Reading substitutions in a minibinder against a bacterial leucine rich repeat variant

The starting design is a helical minibinder of 89 residues, modelled against a bacterial leucine rich repeat variant protein.

Target sequence: MKQVPREYIRVGRPDVTESTLNGFVIDGEDMVRRRIAESERATAEMLEKLAGDHSRAVRKAVAANKSTPLSVLKILARDFDVDVRFSMAENNNLPESVLFILAKDENPYVSARAQAALARKAS

Starting binder sequence: MDIEEAKRELRRRLEEVARREGLDDEEVEELFGVIPEELIDAFLDRAAREIEEADDWSEEVLRKFYRELLQTVRFARRRRGLPPSRLEQ

Co-folded model of the target and the binder:
Amino acid sequence: MKQVPREYIRVGRPDVTESTLNGFVIDGEDMVRRRIAESERATAEMLEKLAGDHSRAVRKAVAANKSTPLSVLKILARDFDVDVRFSMAENNNLPESVLFILAKDENPYVSARAQAALARKAS
Amino acid sequence: MDIEEAKRELRRRLEEVARREGLDDEEVEELFGVIPEELIDAFLDRAAREIEEADDWSEEVLRKFYRELLQTVRFARRRRGLPPSRLEQ
């Protein structure tokens, strides 16, 4: 098991400041940025920034965050990485407008999963 | 041509592209065999409709869809824990 950075623990604390989180969004390690993307404390601005992160794990976490703006979710639904798009298609709780984008994906694994999610919402 | 004829023609043409790239019969079978049949059908349906709408069966377009198929094969192999293959080049 890899040792977690001290900053990883710190960004999960309830008393962490927004200023500290903003700093790690820019300069944190992948693990730390991913934890911020998973956090209820992440602001819309942080999530928008992290949606462009070079790490797919970070972008996947942004897509799964309940606070992520719809405009950011639509961008991620067209992410270049199929693993990001597929992880989104597996999330049945996405807004229908985002699922509609994924339902038209060129990758049949992504599109079929999103179509199944839409069918479940209609029932 | 109707959509089912177009899908059959597209599959045939993609197999020809694969053979021109040096794949033998077993490798061509693997290309279509690693992905569930219903997902291959969905891929062919979407691609054939796009080709028919554009009325463009050019080699360039066929190779575009061949590359999409290879990317899908790569994804399918990763999901199954299979090692990379020469199909992923």

The binder's third and fourth helices, with the loop before the third, gather around target Pro108 and Tyr109. The fourth also reaches target Val82, Asp83 and Phe86. All structures here are computed, and each effect comes from comparing modelled interfaces, with nothing measured. Each step alters the incumbent, the best design so far, and is judged against it.

Step 1. What does L39Y/A47L/I51V/T72I do? Binder Leu39 and Thr72 both rest against target Pro108 and Tyr109, while Ala47 and Ile51 make no lasting contact.

Prediction: The modelled interaction gets much weaker. Tyr39 and Ile72 keep those partners and Tyr39 adds target Ala112, but binder Glu68 leaves target Glu106. The larger side chains may crowd the site, though the contacts give no clear cause.

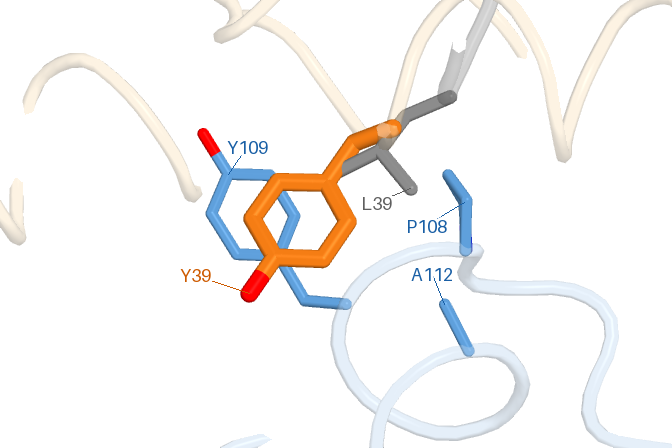
L39Y beside target Pro108, Tyr109 and Ala112, with the old side chain gray, the new one orange and target residues blue. These views use one predicted model apiece and draw its polar contacts as dashes; the text counts only contacts that most of the models share.

Step 2. How does E68L/A76S fare? Binder Glu68 lies against target Glu106, a like charge, and Ala76 touches target Tyr109.

Prediction: Predicted affinity is far lower. Leu68 meets target Glu106, Asn107 and Pro108, while Ser76 loses Tyr109. The binder shifts, taking its Leu39 and Thr72 off Pro108, which probably outweighs any relief from repulsion.

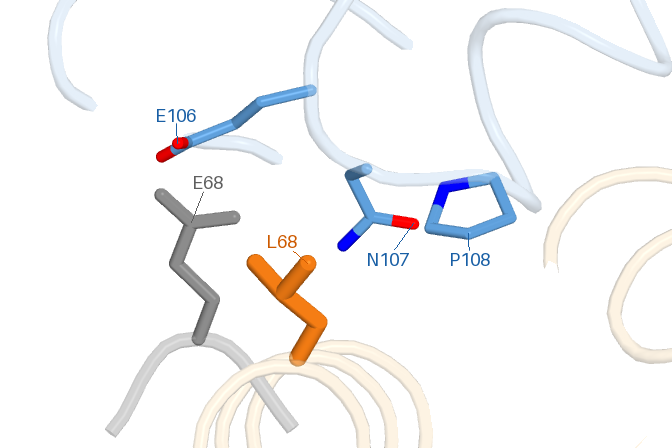
E68L with target Glu106, Asn107 and Pro108.

Step 3. What follows from I35L/R46A? Binder Ile35, in the loop, touches target Tyr109, and Arg46, on the third helix, leans on target Glu106.

Prediction: The modelled interaction weakens sharply, and the binder cannot be placed reliably. Alanine lacks arginine's reach and positive charge beside an acidic target loop, a plausible cost, though I35L may contribute.

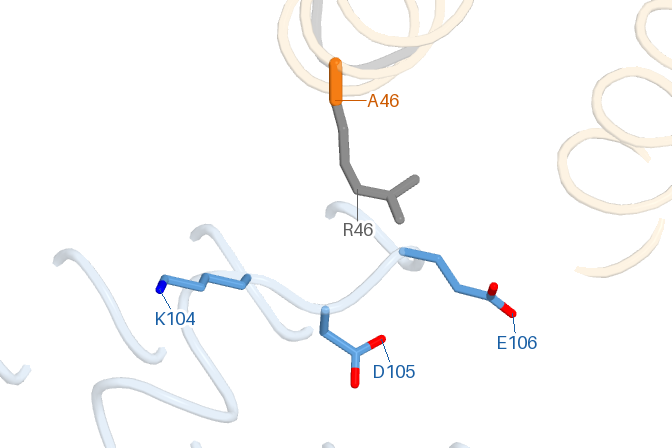
R46A, laid onto the earlier design's pose, near target Lys104, Asp105 and Glu106.

Step 4. What happens with L39Q/F75N? Binder Leu39 covers target Pro108 and Tyr109, and Phe75, on the fourth helix, spans target Val82, Phe86 and Tyr109.

Prediction: A large drop in predicted affinity leaves the binding position uncertain. Both substitutions bring polar amides to nonpolar surfaces, where they would probably shed water without finding good hydrogen bonds.

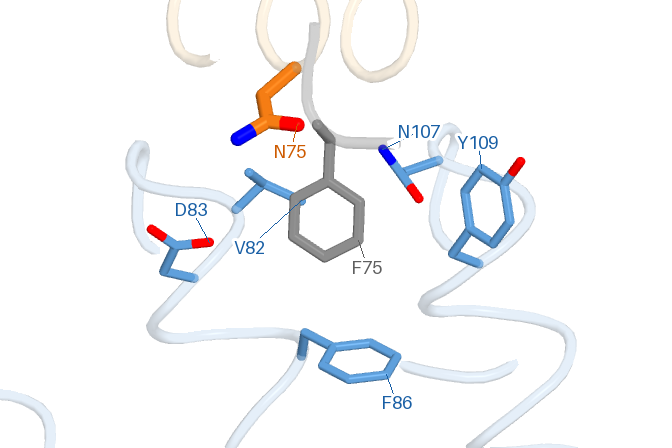
F75N with target Val82, Phe86 and Tyr109.

Step 5. Where does V34L/I35F/F75M/R79A lead? Binder Val34 grazes target Tyr109 and Ile35 lies against it. Binder Phe75 and Arg79 share target Phe86 and Tyr109, with Arg79 also near the like charge of target Arg113.

Prediction: The modelled interaction is far weaker, with no dependable arrangement of the complex. Methionine lacks a flat ring and alanine has little reach, so the target's aromatic patch may be left poorly covered.

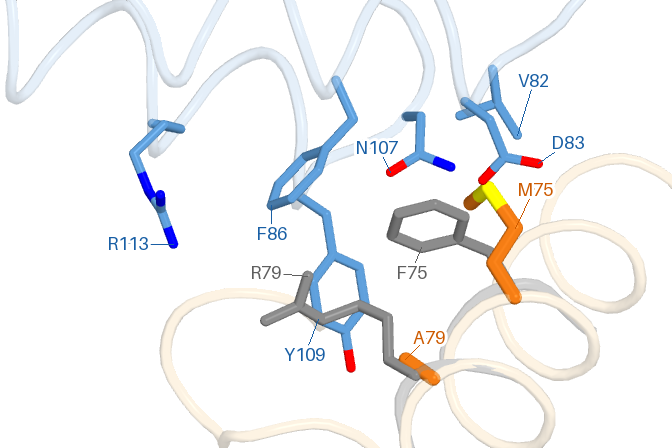
F75M/R79A, laid onto the earlier design's pose, with target Phe86, Tyr109 and Arg113.

Step 6. What is the effect of L39K/F43P/F75R/R79L? Binder Leu39 and Phe43 sit against target Pro108, while Phe75 and Arg79 meet target Phe86. All but Phe43 also touch target Tyr109.

Prediction: Predicted affinity falls steeply, and no trustworthy placement emerges. Charges replace two hydrophobic contacts, and proline tends to break a helix. Any of these could be responsible.

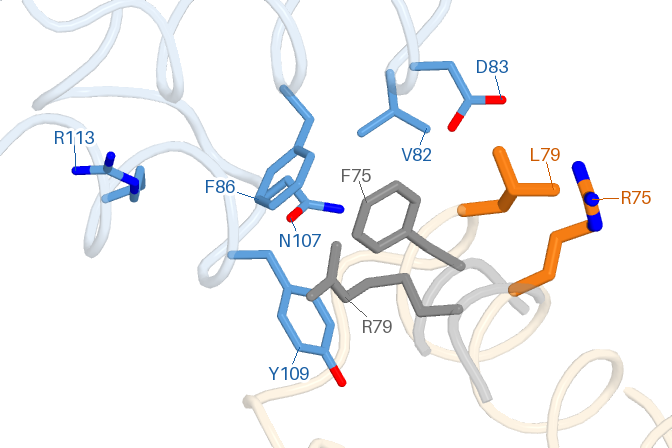
F75R/R79L with target Val82, Phe86, Tyr109 and Arg113.

Step 7. What comes of A42F/E68Q? Binder Ala42, on the third helix, has no regular target partner, and Glu68 adjoins the similarly charged target Glu106.

Prediction: The modelled interaction gets stronger, and this design becomes the incumbent. Phe42 reaches target Pro108, Ser111, Ala112 and Gln115, and Gln68 still touches Glu106, although binder Arg79 slips off target Tyr109. Covering unused surface and removing a repulsion could both help, but their shares are unknown.

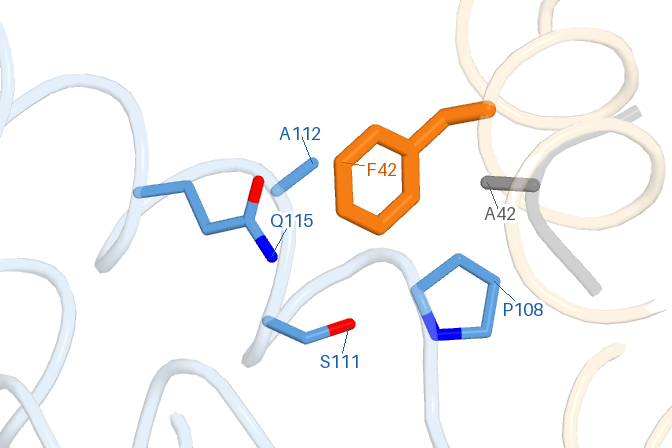
A42F with target Pro108, Ser111, Ala112 and Gln115.

Step 8. How does E15A/V73A compare? Neither binder Glu15, on the first helix, nor Val73, on the fourth, consistently touches the target.

Prediction: Predicted affinity is about the same, so the incumbent stays. The alanines make no contact either, which probably explains the tolerance. Target Tyr109 regains binder Arg79 and loses Ile35.

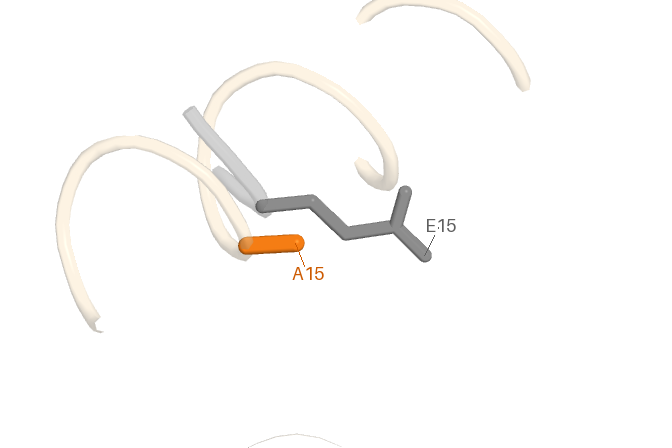
E15A, with no target residue close enough to draw.

Step 9. What does P36S/F42D/F43I/R79Y bring? Binder Pro36 touches target Tyr109, Phe42 and Phe43 share target Pro108, and Arg79 meets target Phe86.

Prediction: The modelled interaction becomes much weaker, and where the binder sits is unclear. Two rings leave Pro108, one replaced by a charge that is costly to bury. That is a likely cause, though the other substitutions may matter.

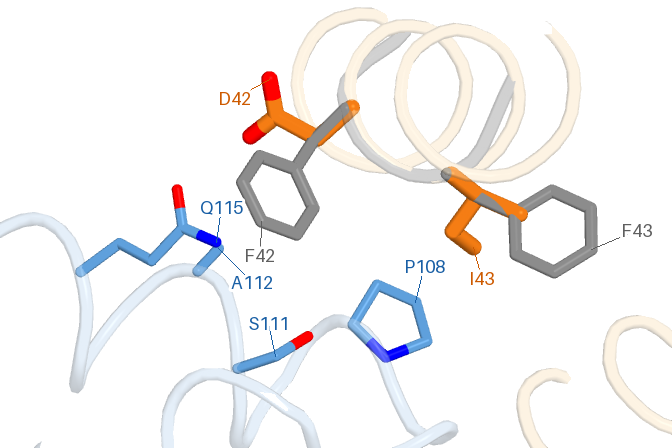
F42D/F43I, laid onto the earlier design's pose, with target Pro108, Ser111, Ala112 and Gln115.

Step 10. What about E21R/Q71N? Binder Glu21, on the first helix, and Gln71, on the fourth, both lack a stable target contact.

Prediction: The modelled interaction is essentially unchanged, and neither substitution is kept. Arg21 stays clear, Asn71 just brushes target Glu106, and binder Ile35 leaves target Tyr109. The charge reversal seems too far from the interface to matter.

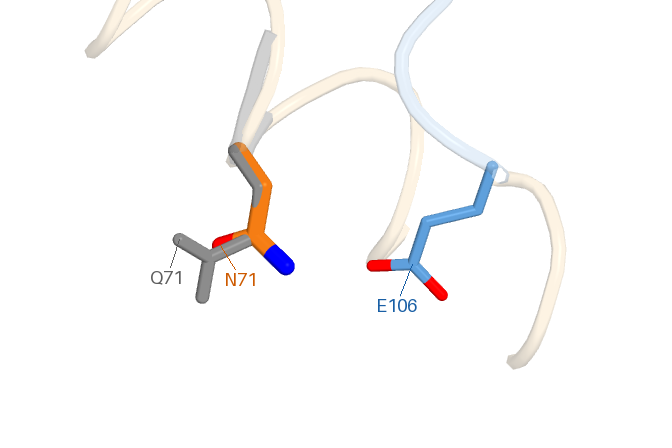
Q71N beside target Glu106.

Step 11. How does I35L/T72S turn out? Binder Ile35 touches target Tyr109, and Thr72 contacts both target Pro108 and Tyr109.

Prediction: Predicted affinity is much lower. Leu35 keeps Tyr109, but Ser72 holds only Pro108, and binder Pro36 loses Tyr109 too. Threonine's methyl group may fill a small gap beside the ring, although the two substitutions are not separated.

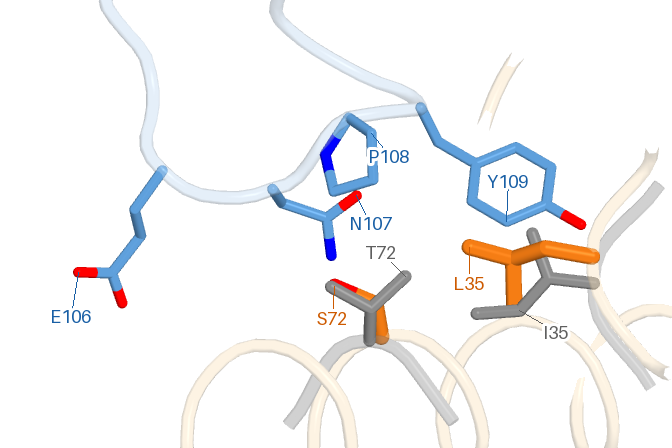
T72S/I35L with target Pro108 and Tyr109.

Step 12. What results from F42M/F75H? Binder Phe42 covers target Pro108, Ser111, Ala112 and Gln115, and Phe75 covers target Val82, Phe86 and Tyr109.

Prediction: The modelled interaction weakens greatly. Met42 retains only Ala112, while His75 touches Phe86 and hydrogen bonds to target Glu90. The binder shifts, and its Gln68 bonds to the backbone of target Glu106. The new hydrogen bonds apparently cannot repay the lost hydrophobic coverage.

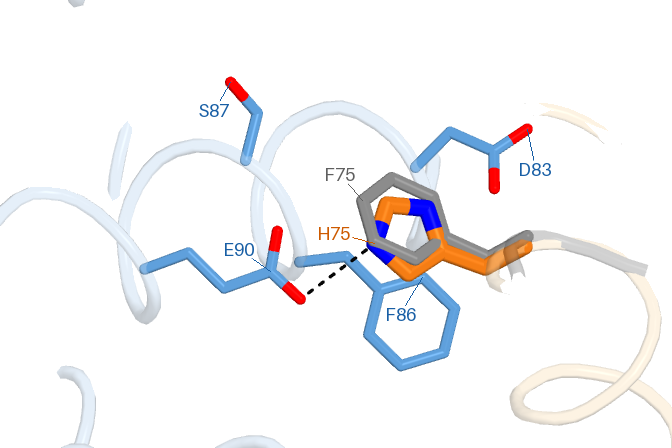
F75H, with the old binder laid onto the new pose, near target Phe86 and Glu90.

Step 13. What does F42R/Q68E change? Binder Phe42 lies across the target patch from Pro108 to Gln115, and Gln68 rests beside target Glu106.

Prediction: Predicted affinity is lower. Arg42 keeps Pro108 and Ala112 and hydrogen bonds to Gln115, but misses Ser111, while Glu68 restores the like-charge pairing. Arginine's long stem may partly stand in for the ring, and either substitution could account for the loss.

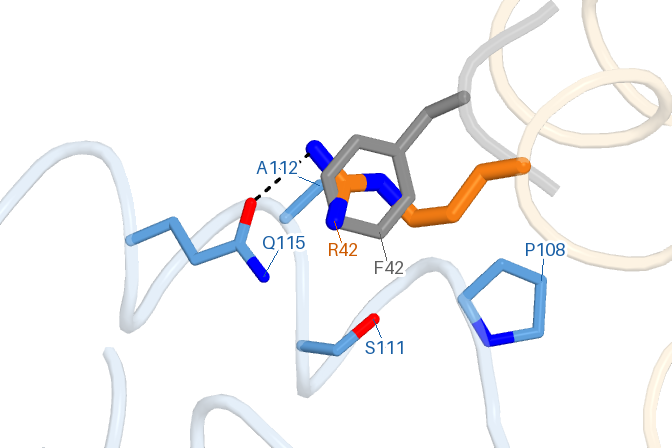
F42R with target Pro108, Ser111, Ala112 and Gln115.

Step 14. What happens with I3L/D24S/Q71N/V73A? Binder Ile3 is on the first helix, Asp24 in a loop, and Gln71 and Val73 on the fourth helix. None holds a target contact.

Prediction: The modelled interaction strengthens, making this the new incumbent. Only Asn71 reaches the target, grazing Glu106, and binder Ile35 leaves target Tyr109. These contacts do not explain the gain. Q71N and V73A each appeared in a neutral step, so I3L, D24S or the combination may act indirectly.

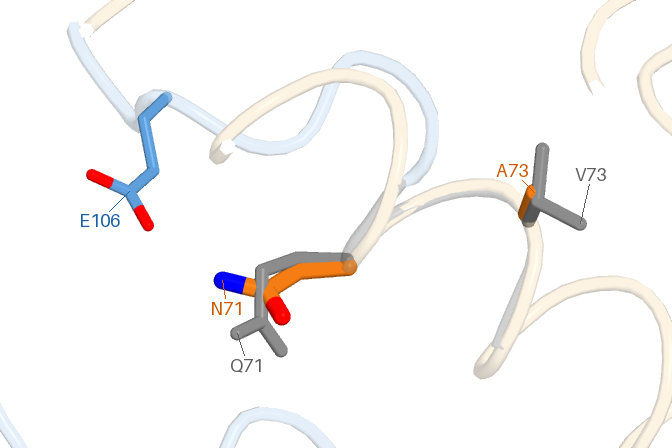
Q71N/V73A with target Glu106.

Step 15. How does L39E/R46Q fare? Binder Leu39 rests on target Pro108 and Tyr109. In the incumbent, Arg46 hydrogen bonds to target Ser111 and the backbone of target Ala103.

Prediction: Predicted affinity drops a long way, and the model finds no convincing placement. Glutamate brings charge to a hydrophobic contact, and glutamine may be too short to bridge arginine's partners.

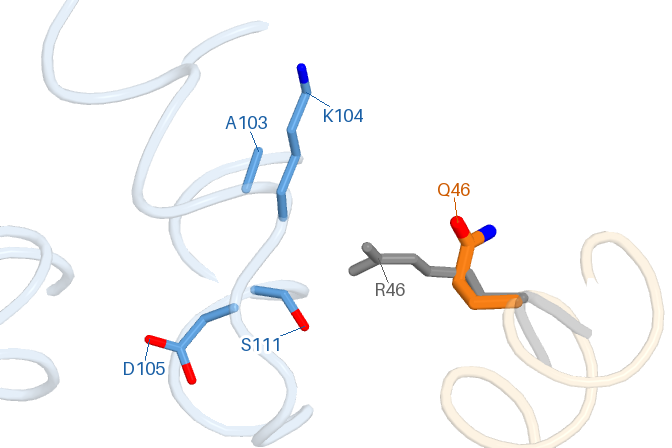
R46Q, laid onto the earlier design's pose, with target Ala103 and Ser111.

Step 16. What follows from V34E/F43L/R46E/T72V? Binder Val34 skims target Tyr109, Phe43 meets target Pro108, and Thr72 touches both. Binder Arg46 bonds to target Ala103 and Ser111.

Prediction: The modelled interaction is much weaker, with the binder's position unresolved. Glu46 cannot donate arginine's hydrogen bonds and would put negative charge near target Asp105 and Glu106. This is one suspect among several simultaneous changes.

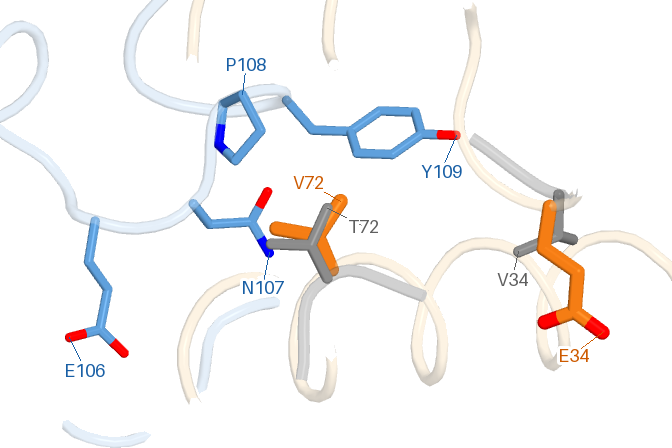
T72V/V34E, laid onto the earlier design's pose, with target Pro108 and Tyr109.

Step 17. What comes of P36Y/F42T/F43N/R78H? Binder Pro36 touches target Tyr109, Phe42 and Phe43 flank target Pro108, and Arg78 forms a salt bridge with target Asp83.

Prediction: Predicted affinity ends up far lower, and the complex has no credible geometry. Small polar residues probably leave Pro108 exposed, and histidine, shorter and mostly uncharged, is unlikely to keep the salt bridge.

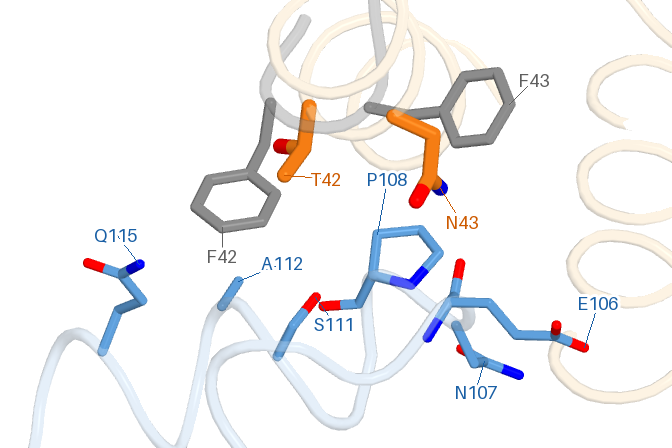
F42T/F43N, laid onto the earlier design's pose, with target Pro108, Ser111, Ala112 and Gln115.

The best design is the incumbent from step 14, carrying I3L/D24S/A42F/E68Q/Q71N/V73A. Its interface is modelled with confidence, and its predicted affinity is far higher than that of the starting design.

Final binder sequence: MDLEEAKRELRRRLEEVARREGLSDEEVEELFGVIPEELIDFFLDRAAREIEEADDWSEEVLRKFYRQLLNTARFARRRRGLPPSRLEQ

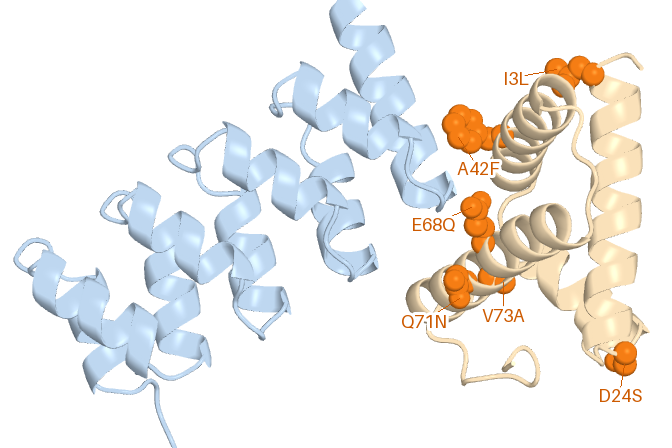
The whole final complex, with the target pale blue, the binder pale orange and side chains that differ from the start as orange spheres.

Because substitutions always come in groups, preferences at single positions are inferences. The predictions favor a close, largely nonpolar fit around target Pro108 and Tyr109, supplied by binder Pro36, Leu39, Phe43, Thr72 and Ala76. They favor aromatic rings on either side: binder Phe42 toward target Ser111, Ala112 and Gln115, and Phe75 over target Val82, Phe86 and Tyr109, with binder Arg79 alongside.

At the rim, they favor long, positive side chains, with binder Arg46 bonding to target Ala103 and Ser111 and binder Arg78 pairing with target Asp83, and a neutral, polar Gln68 facing target Glu106. They disfavor polar or charged replacements at binder positions 39, 42 and 75, proline in the third helix, acids near Glu106, and changes in size at the snug positions 39 and 72.